User: The target is UPF0102 protein DXC23_02185, from Eubacteriales.

Target sequence: MKLFTTKQTGDIGEKYTERYLRKNGYKILERNYRRKCGEIDIIAQKGEYIIFTEVKTRAENFWARPYEAVDRRKIARIMKTAAMYIAEKHLDAYFRFDVSEVFTDTQSGKVVDINYIENAFEGDSYESI

Starting minibinder: SYNRSIVTVLRRLRAADPEELARLETREDVYEWIIRETDKGDEDLVEAAREFLAIFRDEGDFREVLAALKRR

Modelled complex:
């Protein structure tokens, strides 16, 4: 029986999210974009939008439904890192922040479902922490 | 929304006179510059500036973004 590390599980989630995005007409621009202020798992493009996607990989559990909001400190880091990318690339586009929830079977480590949430941060108040 | 505020402010900063942009160093410098550029009547831009700068409570992180924007 193989044990999957947190890194291997996270890598699988990102791989399947990239596959999902490509199947749905997105072009992958960056993977694991990192700066001092934070990191963004996937940066993609569709039409006039640049999309910043956070990948959350979770083991599927019957009694623990998987929807959990991204915590406010993580949102702040994602926002800062996105601003850095926009500045570095001199982008003039529309931007969107998405979440990909990836569910894996605890024994096999295989992806059993993806719940992709567009505009996960749209409409949030300006609560910065 | 934050995504709209980021776009709005960065677009304005990118369009600034390069010499004027080079003189902006702090969050307060950028806020005051935006107030001057808006002719004081563009409340939407002022609110976008507040939302954008609220992302950056750490001046170090803000200075990094500004430096990246100043590079061509």
């Amino acid at each position: 029986m193989k044990l999957f590390t947190t890194k291997q599980t996270g890598d699988i989630g990102e791989k399947y999210t990239e596959r999902y995005l490509r199947k749905n007409g997105y072009k992958i621009l960056e993977r694991n974009y990192r700066r001092k202020c934070g990191e963004i798992d996937i940066i993609a493009q569709k039409g006039e939008y640049i999309i910043f996607t956070e990948v959350k990989t979770r083991a599927e559990n019957f009694w623990a439904r998987p929807y959990e909001a991204v915590d406010r400190r993580k949102i702040a880091r994602i926002m800062k890192t996105a601003a850095m990318y926009i500045a570095e690339k001199h982008l003039d586009a529309y931007f969107r922040f998405d979440v990909s929830e990836v569910f894996t079977d605890t024994q096999s480590g295989k992806v059993v479902d993806i719940n992709y949430i567009e505009n996960a941060f749209e409409g949030d108040s300006y609560e910065s922490i | 929304s934050y995504n709209r505020s980021i776009v709005t402010v960065l677009r304005r900063l990118r369009a600034a006179d390069p010499e004027e942009l080079a003189r902006l160093e702090t969050r307060e410098d950028v806020y005051e510059w935006i107030i001057r550029e808006t002719d004081k009547g563009d409340e939407d831009l002022v609110e976008a500036a507040r939302e954008f700068l609220a992302i950056f409570r750490d001046e170090g992180d803000f200075r990094e973004v500004l430096a990246a924007l100043k590079r061509r």

All structures and binding changes here are computed predictions, not lab measurements.

The first candidate changes the binder's I to R at position 55, in helix 4, where I55 rests against target M79 and K80. Is that a predicted gain, loss, or wash?

Reply: A loss, so the starting design remains the template, the best design so far and the base for each edit. The variant has no reliable placement on the target. Arginine probably suits neither the greasy M79 nor the positive K80.

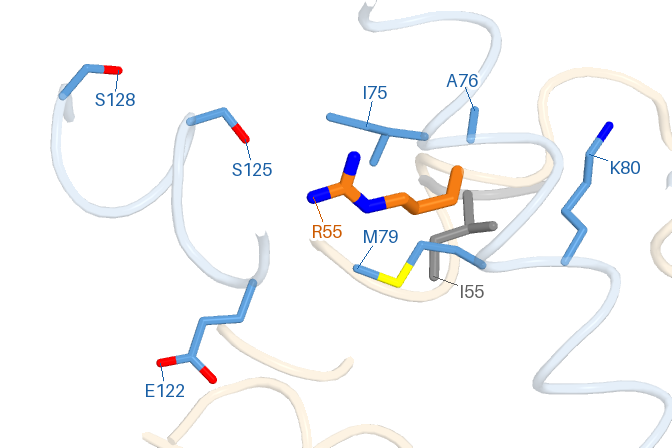
I to R at position 55, with the old side chain gray, the new one orange and target residues, including M79 and K80, blue. Throughout, dashed lines are the polar contacts of just the one model drawn; only those that persist from model to model count as bonds in the text.

User: Next come F to H at binder position 56 and E to Q at 64. F56, in a loop, touches target K80, while E64 in helix 5 grazes target M84. Does this variant lose predicted affinity?

Reply: Yes, a great deal, and no clear binding mode emerges. Histidine may cover the lysine's carbon chain less well than phenylalanine, but the two edits cannot be separated.

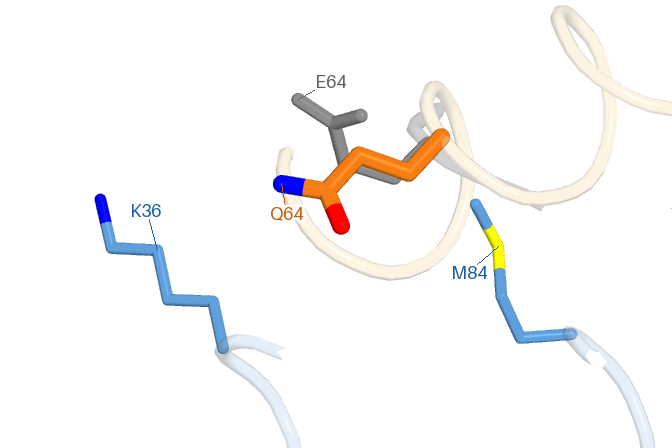
E to Q at position 64, with target K36 and M84.

User: The binder's first residue has no lasting target contact. Does S to P at position 1 improve predicted recognition?

Reply: No, recognition is essentially unaffected. Proline finds no stable partner either, which probably explains it.

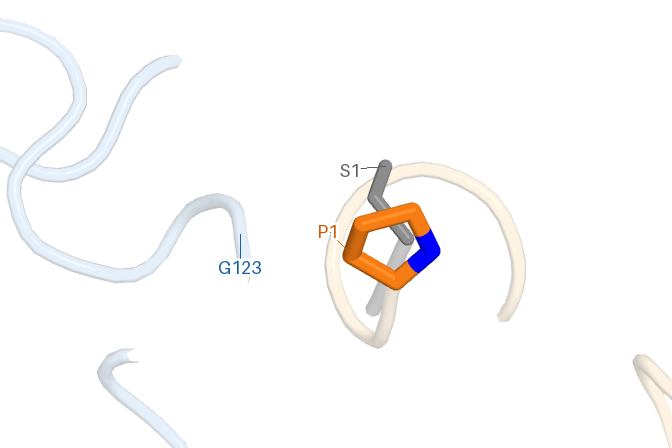
S to P at position 1, with target G123.

User: In helix 1, binder N3 touches target F95 and F97 and hydrogen bonds to the F95 backbone. In helix 5, V65 meets target M84. Is N to H at position 3, with V to T at 65, bad news for binding?

Reply: Yes, the prediction is bad news, and the binder's placement becomes uncertain. Threonine puts a hydroxyl into a nonpolar contact, and histidine may fit poorly against the target's strand. Either could be responsible.

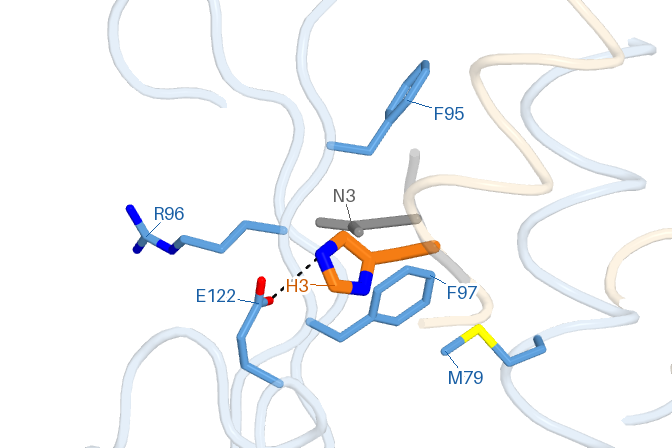
N to H at position 3, with target F95, R96 and F97.

User: Quick check on F to T at position 56 with A to I at 68. Binder F56 leans on target K80, and A68 in helix 5 on target M84. Gain, loss, or wash?

Reply: A large predicted loss, with no trustworthy arrangement of the complex. Removing the ring may cost packing, or isoleucine may crowd a spot where alanine fits.

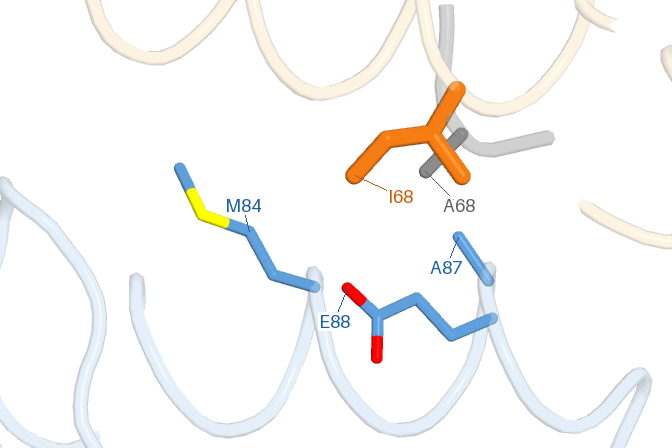
A to I at position 68, with target M84, A87 and E88.

User: Binder I6 in helix 1 sits on target A83. D61 in helix 5 touches target C37 and forms a salt bridge with K80. Does I to Y at position 6, with D to R at 61, cost affinity?

Reply: Yes, predicted affinity falls sharply, and the new contacts are unresolved. Tyrosine may be too large beside A83, and arginine would turn attraction to K80 into repulsion. Neither effect is isolated.

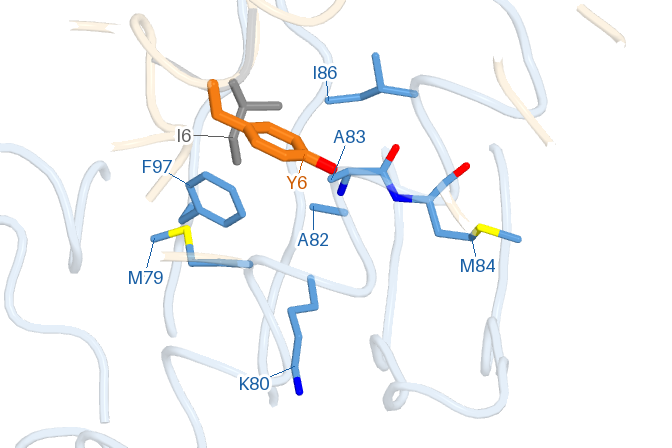
I to Y at position 6, laid onto the template's pose, with target M79, A83 and I86.

User: Now Y to R at position 2, in helix 1, and L to A at 69, in helix 5. Y2 contacts target M79 and S125, and L69 contacts target A87. Does recognition improve?

Reply: No, predicted recognition is about the same. R2 only brushes target D124, and A69 hardly reaches A87. Binder L10 and V65 pick up target A87 and A83 respectively, while D61 leaves target C37. The new packing may offset what is lost.

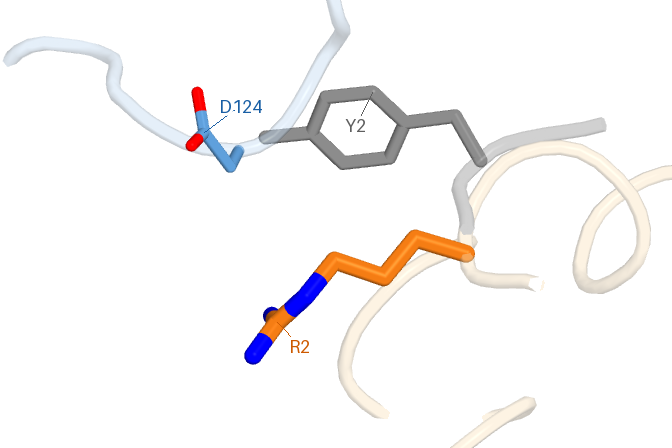
Y to R at position 2, with the old binder laid onto the new pose beside target D124.

User: Binder E51, in helix 4, has no persistent target contact. Is E to V at position 51 bad news for predicted binding?

Reply: No, neither good nor bad. Binder I6 gains contact with target M79, but the valine itself stays unengaged, so its hydrophobic surface probably goes unused.

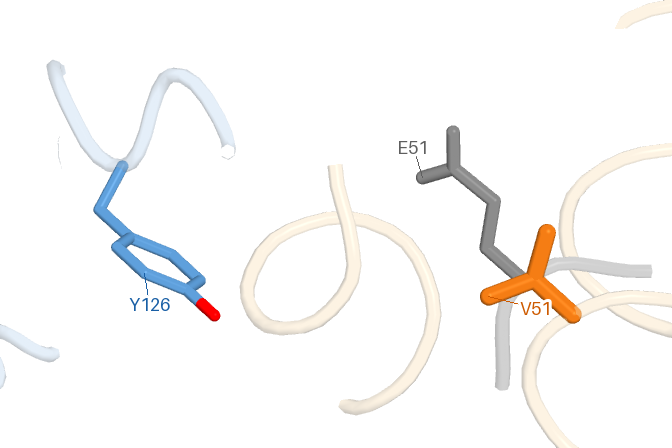
E to V at position 51, with target Y126.

User: Take R to D at position 11 with I to K at 55. R11, in helix 1, forms a salt bridge with target D92, and I55 lies against target M79 and K80. Gain, loss, or wash?

Reply: A large predicted loss, with no dependable docking. Each edit plausibly brings like charges together: D11 near target D92, and K55 near target K80.

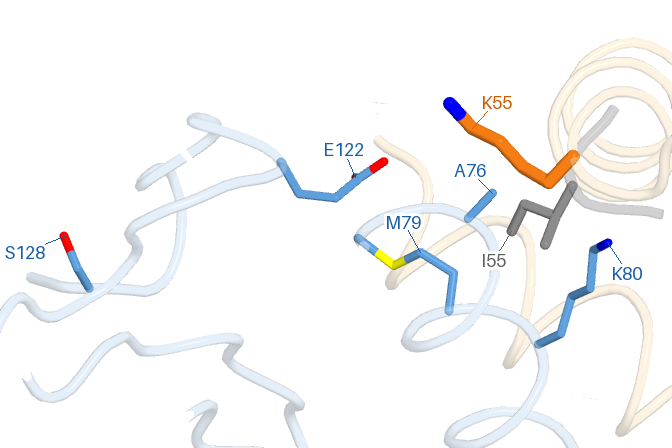
I to K at position 55, with target A76, M79 and K80.

User: Binder E47, in helix 4, makes no regular contact with the target. Does E to K at position 47 lose affinity?

Reply: No, predicted affinity is preserved. Lysine is equally unattached, suggesting that charge matters little here.

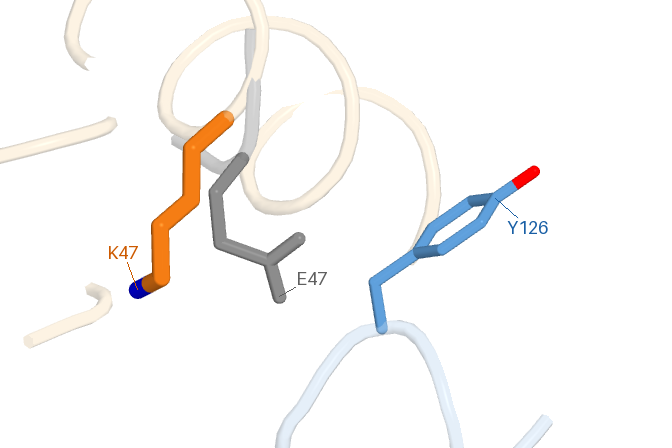
E to K at position 47, with target Y126.

User: Back to the binder's unengaged first residue. Does S to Y at position 1 confer improved recognition?

Reply: No, modelled recognition hardly moves. Y1 meets target Y126, binder I6 reaches target M79, and binder R14 adds a hydrogen bond to the target's H90 backbone and packing against L91. The contacts do not explain the lack of benefit.

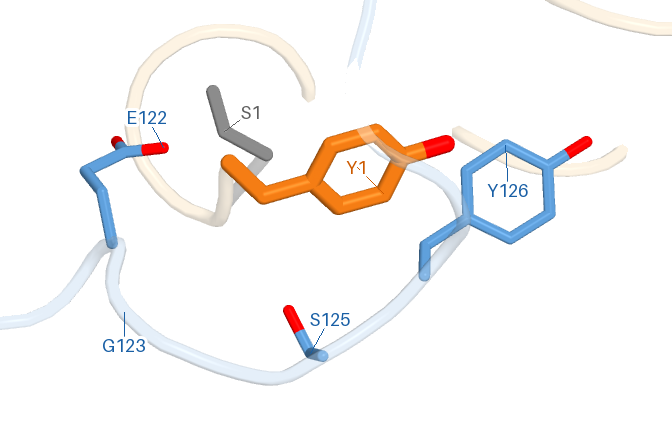
S to Y at position 1, with target E122, S125 and Y126.

User: Is R to L at position 11, removing the binder's salt bridge to target D92, bad news?

Reply: No, the prediction is neutral. L11 skims target F95 and the binder shifts, with I6 gaining target M79 and D61 losing target C37. The bridge appears dispensable, so the earlier loss involving D11 more likely reflects repulsion, the K55 edit, or both.

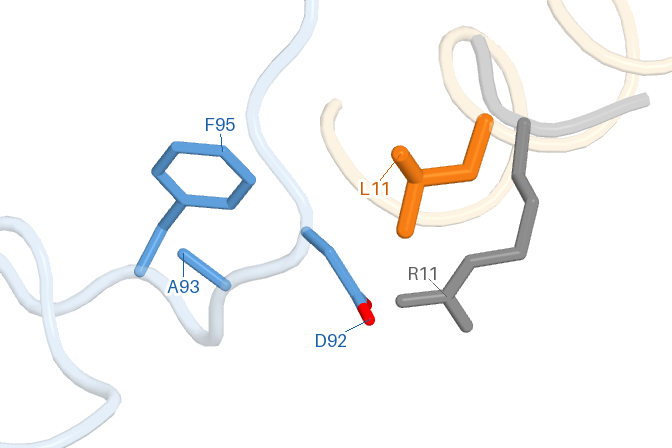
R to L at position 11, with target D92, A93 and F95.

User: Binder R14, in helix 1, lies against target H90 and hydrogen bonds to the L91 backbone, while F56 touches target K80. R to Q at position 14 with F to D at 56: gain, loss, or wash?

Reply: A predicted loss, leaving the binding geometry unclear. Three polar replacements of F56 now accompany losses, which suggests the ring matters, although each comes with a second edit.

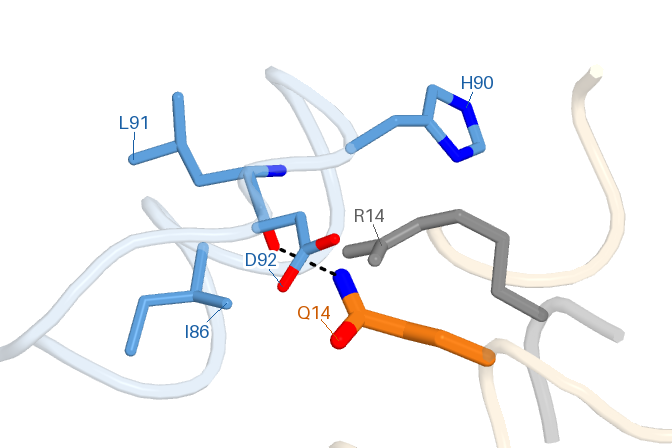
R to Q at position 14, with target H90 and L91.

User: Consider N to D at position 3 and I to V at 55. N3 contacts target F97 and F95, including the latter's backbone, and I55 contacts target M79 and K80. Does this variant lose affinity?

Reply: No, computed affinity holds. D3 keeps F97 without the backbone hydrogen bond, and V55 lightly touches target A76, M79 and K80. Binder I6 and V65 gain target M79 and A83 respectively, perhaps compensating. A smaller nonpolar residue seems tolerable at 55.

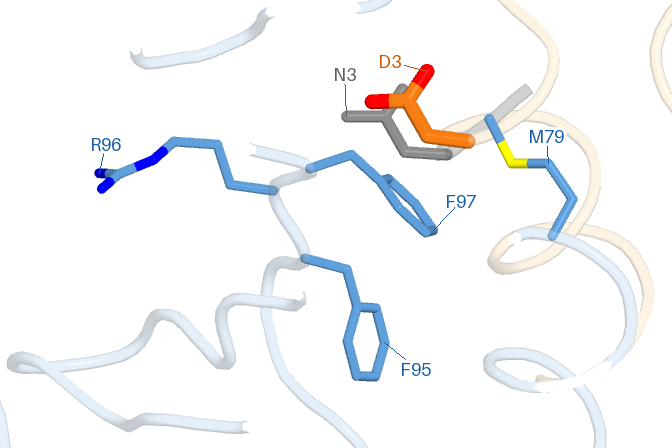
N to D at position 3, with target F95 and F97.

User: The template is still the starting design, with R14 against target H90 and bonded to the L91 backbone. Does R to M at position 14 improve recognition?

Reply: Yes, predicted recognition improves greatly, and this becomes the template. M14 keeps the H90 contact and gives up the hydrogen bond. Elsewhere, binder N3 hydrogen bonds to target E122, R11 to the target's A93 backbone, and I6 meets target M79. An uncharged, flexible chain may suit the histidine ring better and let helix 1 settle.

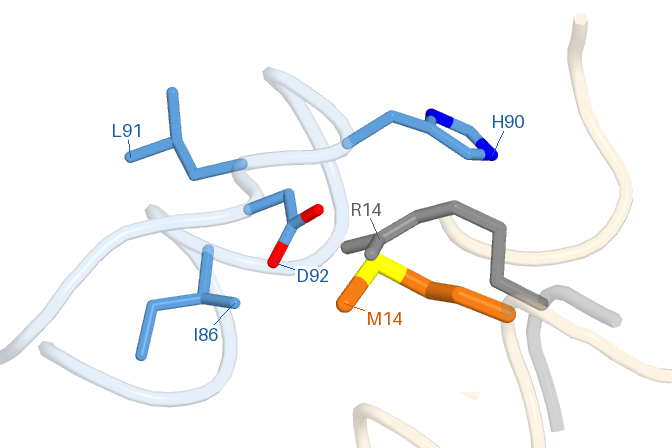
R to M at position 14, with target I86, H90 and L91.

User: In this template, E64 grazes target M84, while L69 touches target A87 and hydrogen bonds through its own backbone to target H90. Is E to Y at position 64, with L to M at 69, bad news?

Reply: Yes, predicted binding weakens. Y64 lies against target R35, M84 and E88, hydrogen bonding to R35 and E88, and M69 keeps A87. However, the bond to H90 disappears, binder A68 loses target M84, and D61 loses target C37. The new contacts may come at the price of unseating helix 5.

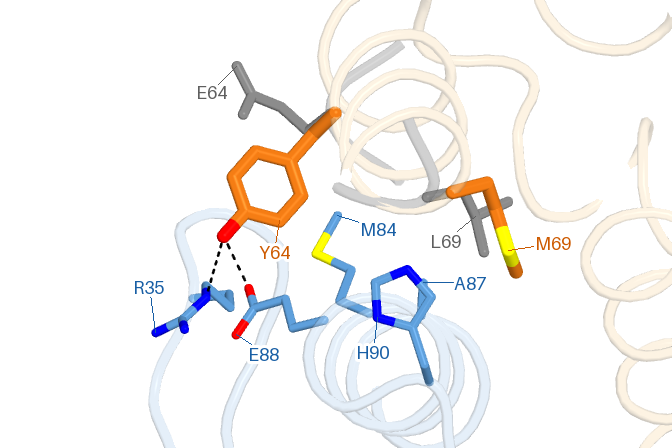
E to Y at position 64 and L to M at 69, with target R35, M84, A87, E88 and H90.

User: Now A to D at position 68 with L to M at 69. A68 nestles against target M84, A87 and E88, and L69 engages target A87 and H90. Gain, loss, or wash?

Reply: A large predicted loss, without a credible bound position. Aspartate in a snug spot beside the acidic E88 is the likely problem, though M69 appears in both of these candidates and may contribute.

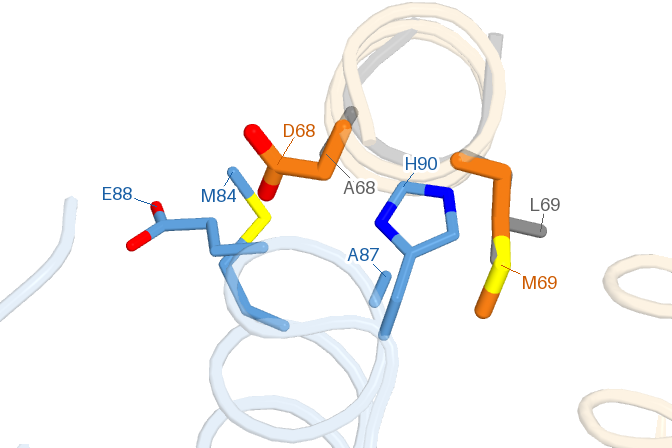
A to D at position 68 and L to M at 69, laid onto the template's pose, with target M84, A87, E88 and H90.

User: Binder N3 now touches target M79 and F97 and hydrogen bonds to E122. I55 still meets target M79 and K80. Does N to L at position 3, with I to L at 55, lose affinity?

Reply: No, predicted affinity rises substantially, and both edits join the template. L3 trades the hydrogen bond for packing across target M79, F95, R96 and F97, while L55 adds target A76. Both plausibly cover nonpolar surface more fully, but neither can be credited alone.

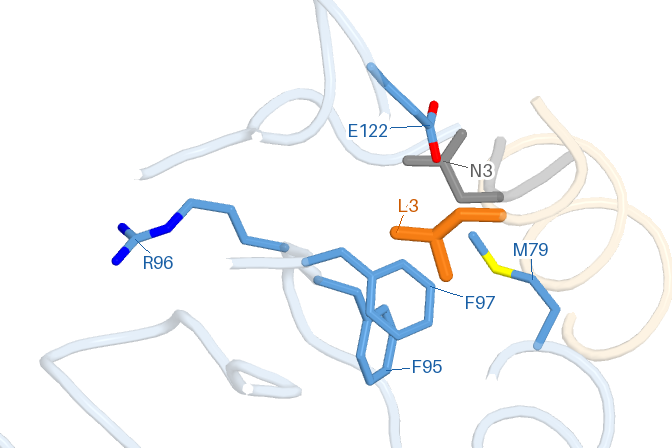
N to L at position 3, with target M79, F95, R96 and F97.

User: Binder Y2 rests on target M79, and E47 has no stable target partner. Does Y to L at position 2, with E to R at 47, improve recognition?

Reply: Yes, predicted recognition improves, and both edits are kept. L2 still touches M79, and R47 stays free. Leucine may fit the methionine better, but the unchanged contacts do not explain the gain or show which edit supplies it.

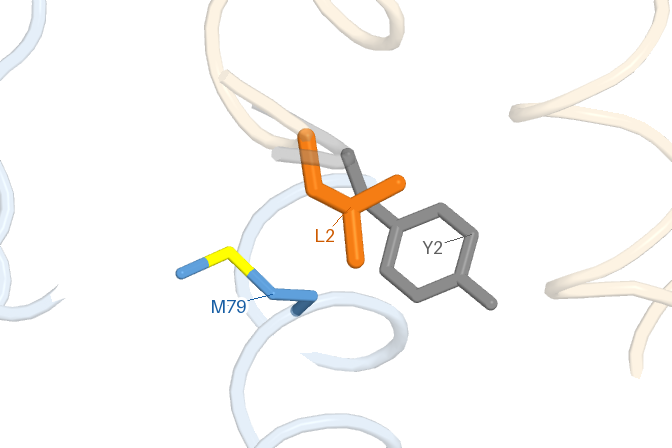
Y to L at position 2, with target M79.

User: Which design is best overall, and what does this target want from a binder?

Reply: That last candidate is best, with predicted binding far better than the start. It carries L2, L3, M14, R47 and L55.

Final sequence: SLLRSIVTVLRRLMAADPEELARLETREDVYEWIIRETDKGDEDLVRAAREFLALFRDEGDFREVLAALKRR

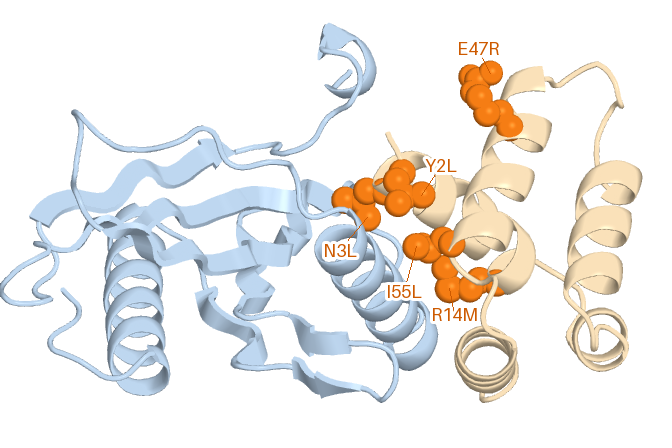
The final complex, with the target pale blue, the binder pale orange and side chains that differ from the start as orange spheres.

The predictions favor a largely nonpolar face on binder helix 1: leucines at 2 and 3 against target M79, with L3 also reaching F95 and F97, and methionine at 14 against target H90, the only gain traced to one edit. Binder I6, V7 and L10 complete this face against target A83, F95 and I86.

Around target K80, they favor an aliphatic residue at binder position 55, along with the retained F56 ring and D61 salt bridge. Binder V65, a small A68 and L69 cover the target helix from A83 to E88. Most evidence for these positions comes from paired edits, so individual preferences remain tentative.

The predictions argue against positive charge at binder positions 55 or 61, acidic residues at 11 or 68, polar replacements for F56, and possibly extra bulk at 6, 64 or 68. Single edits at 1, 47 and 51 make little difference. Overall, they favor close nonpolar fit over simply adding contacts.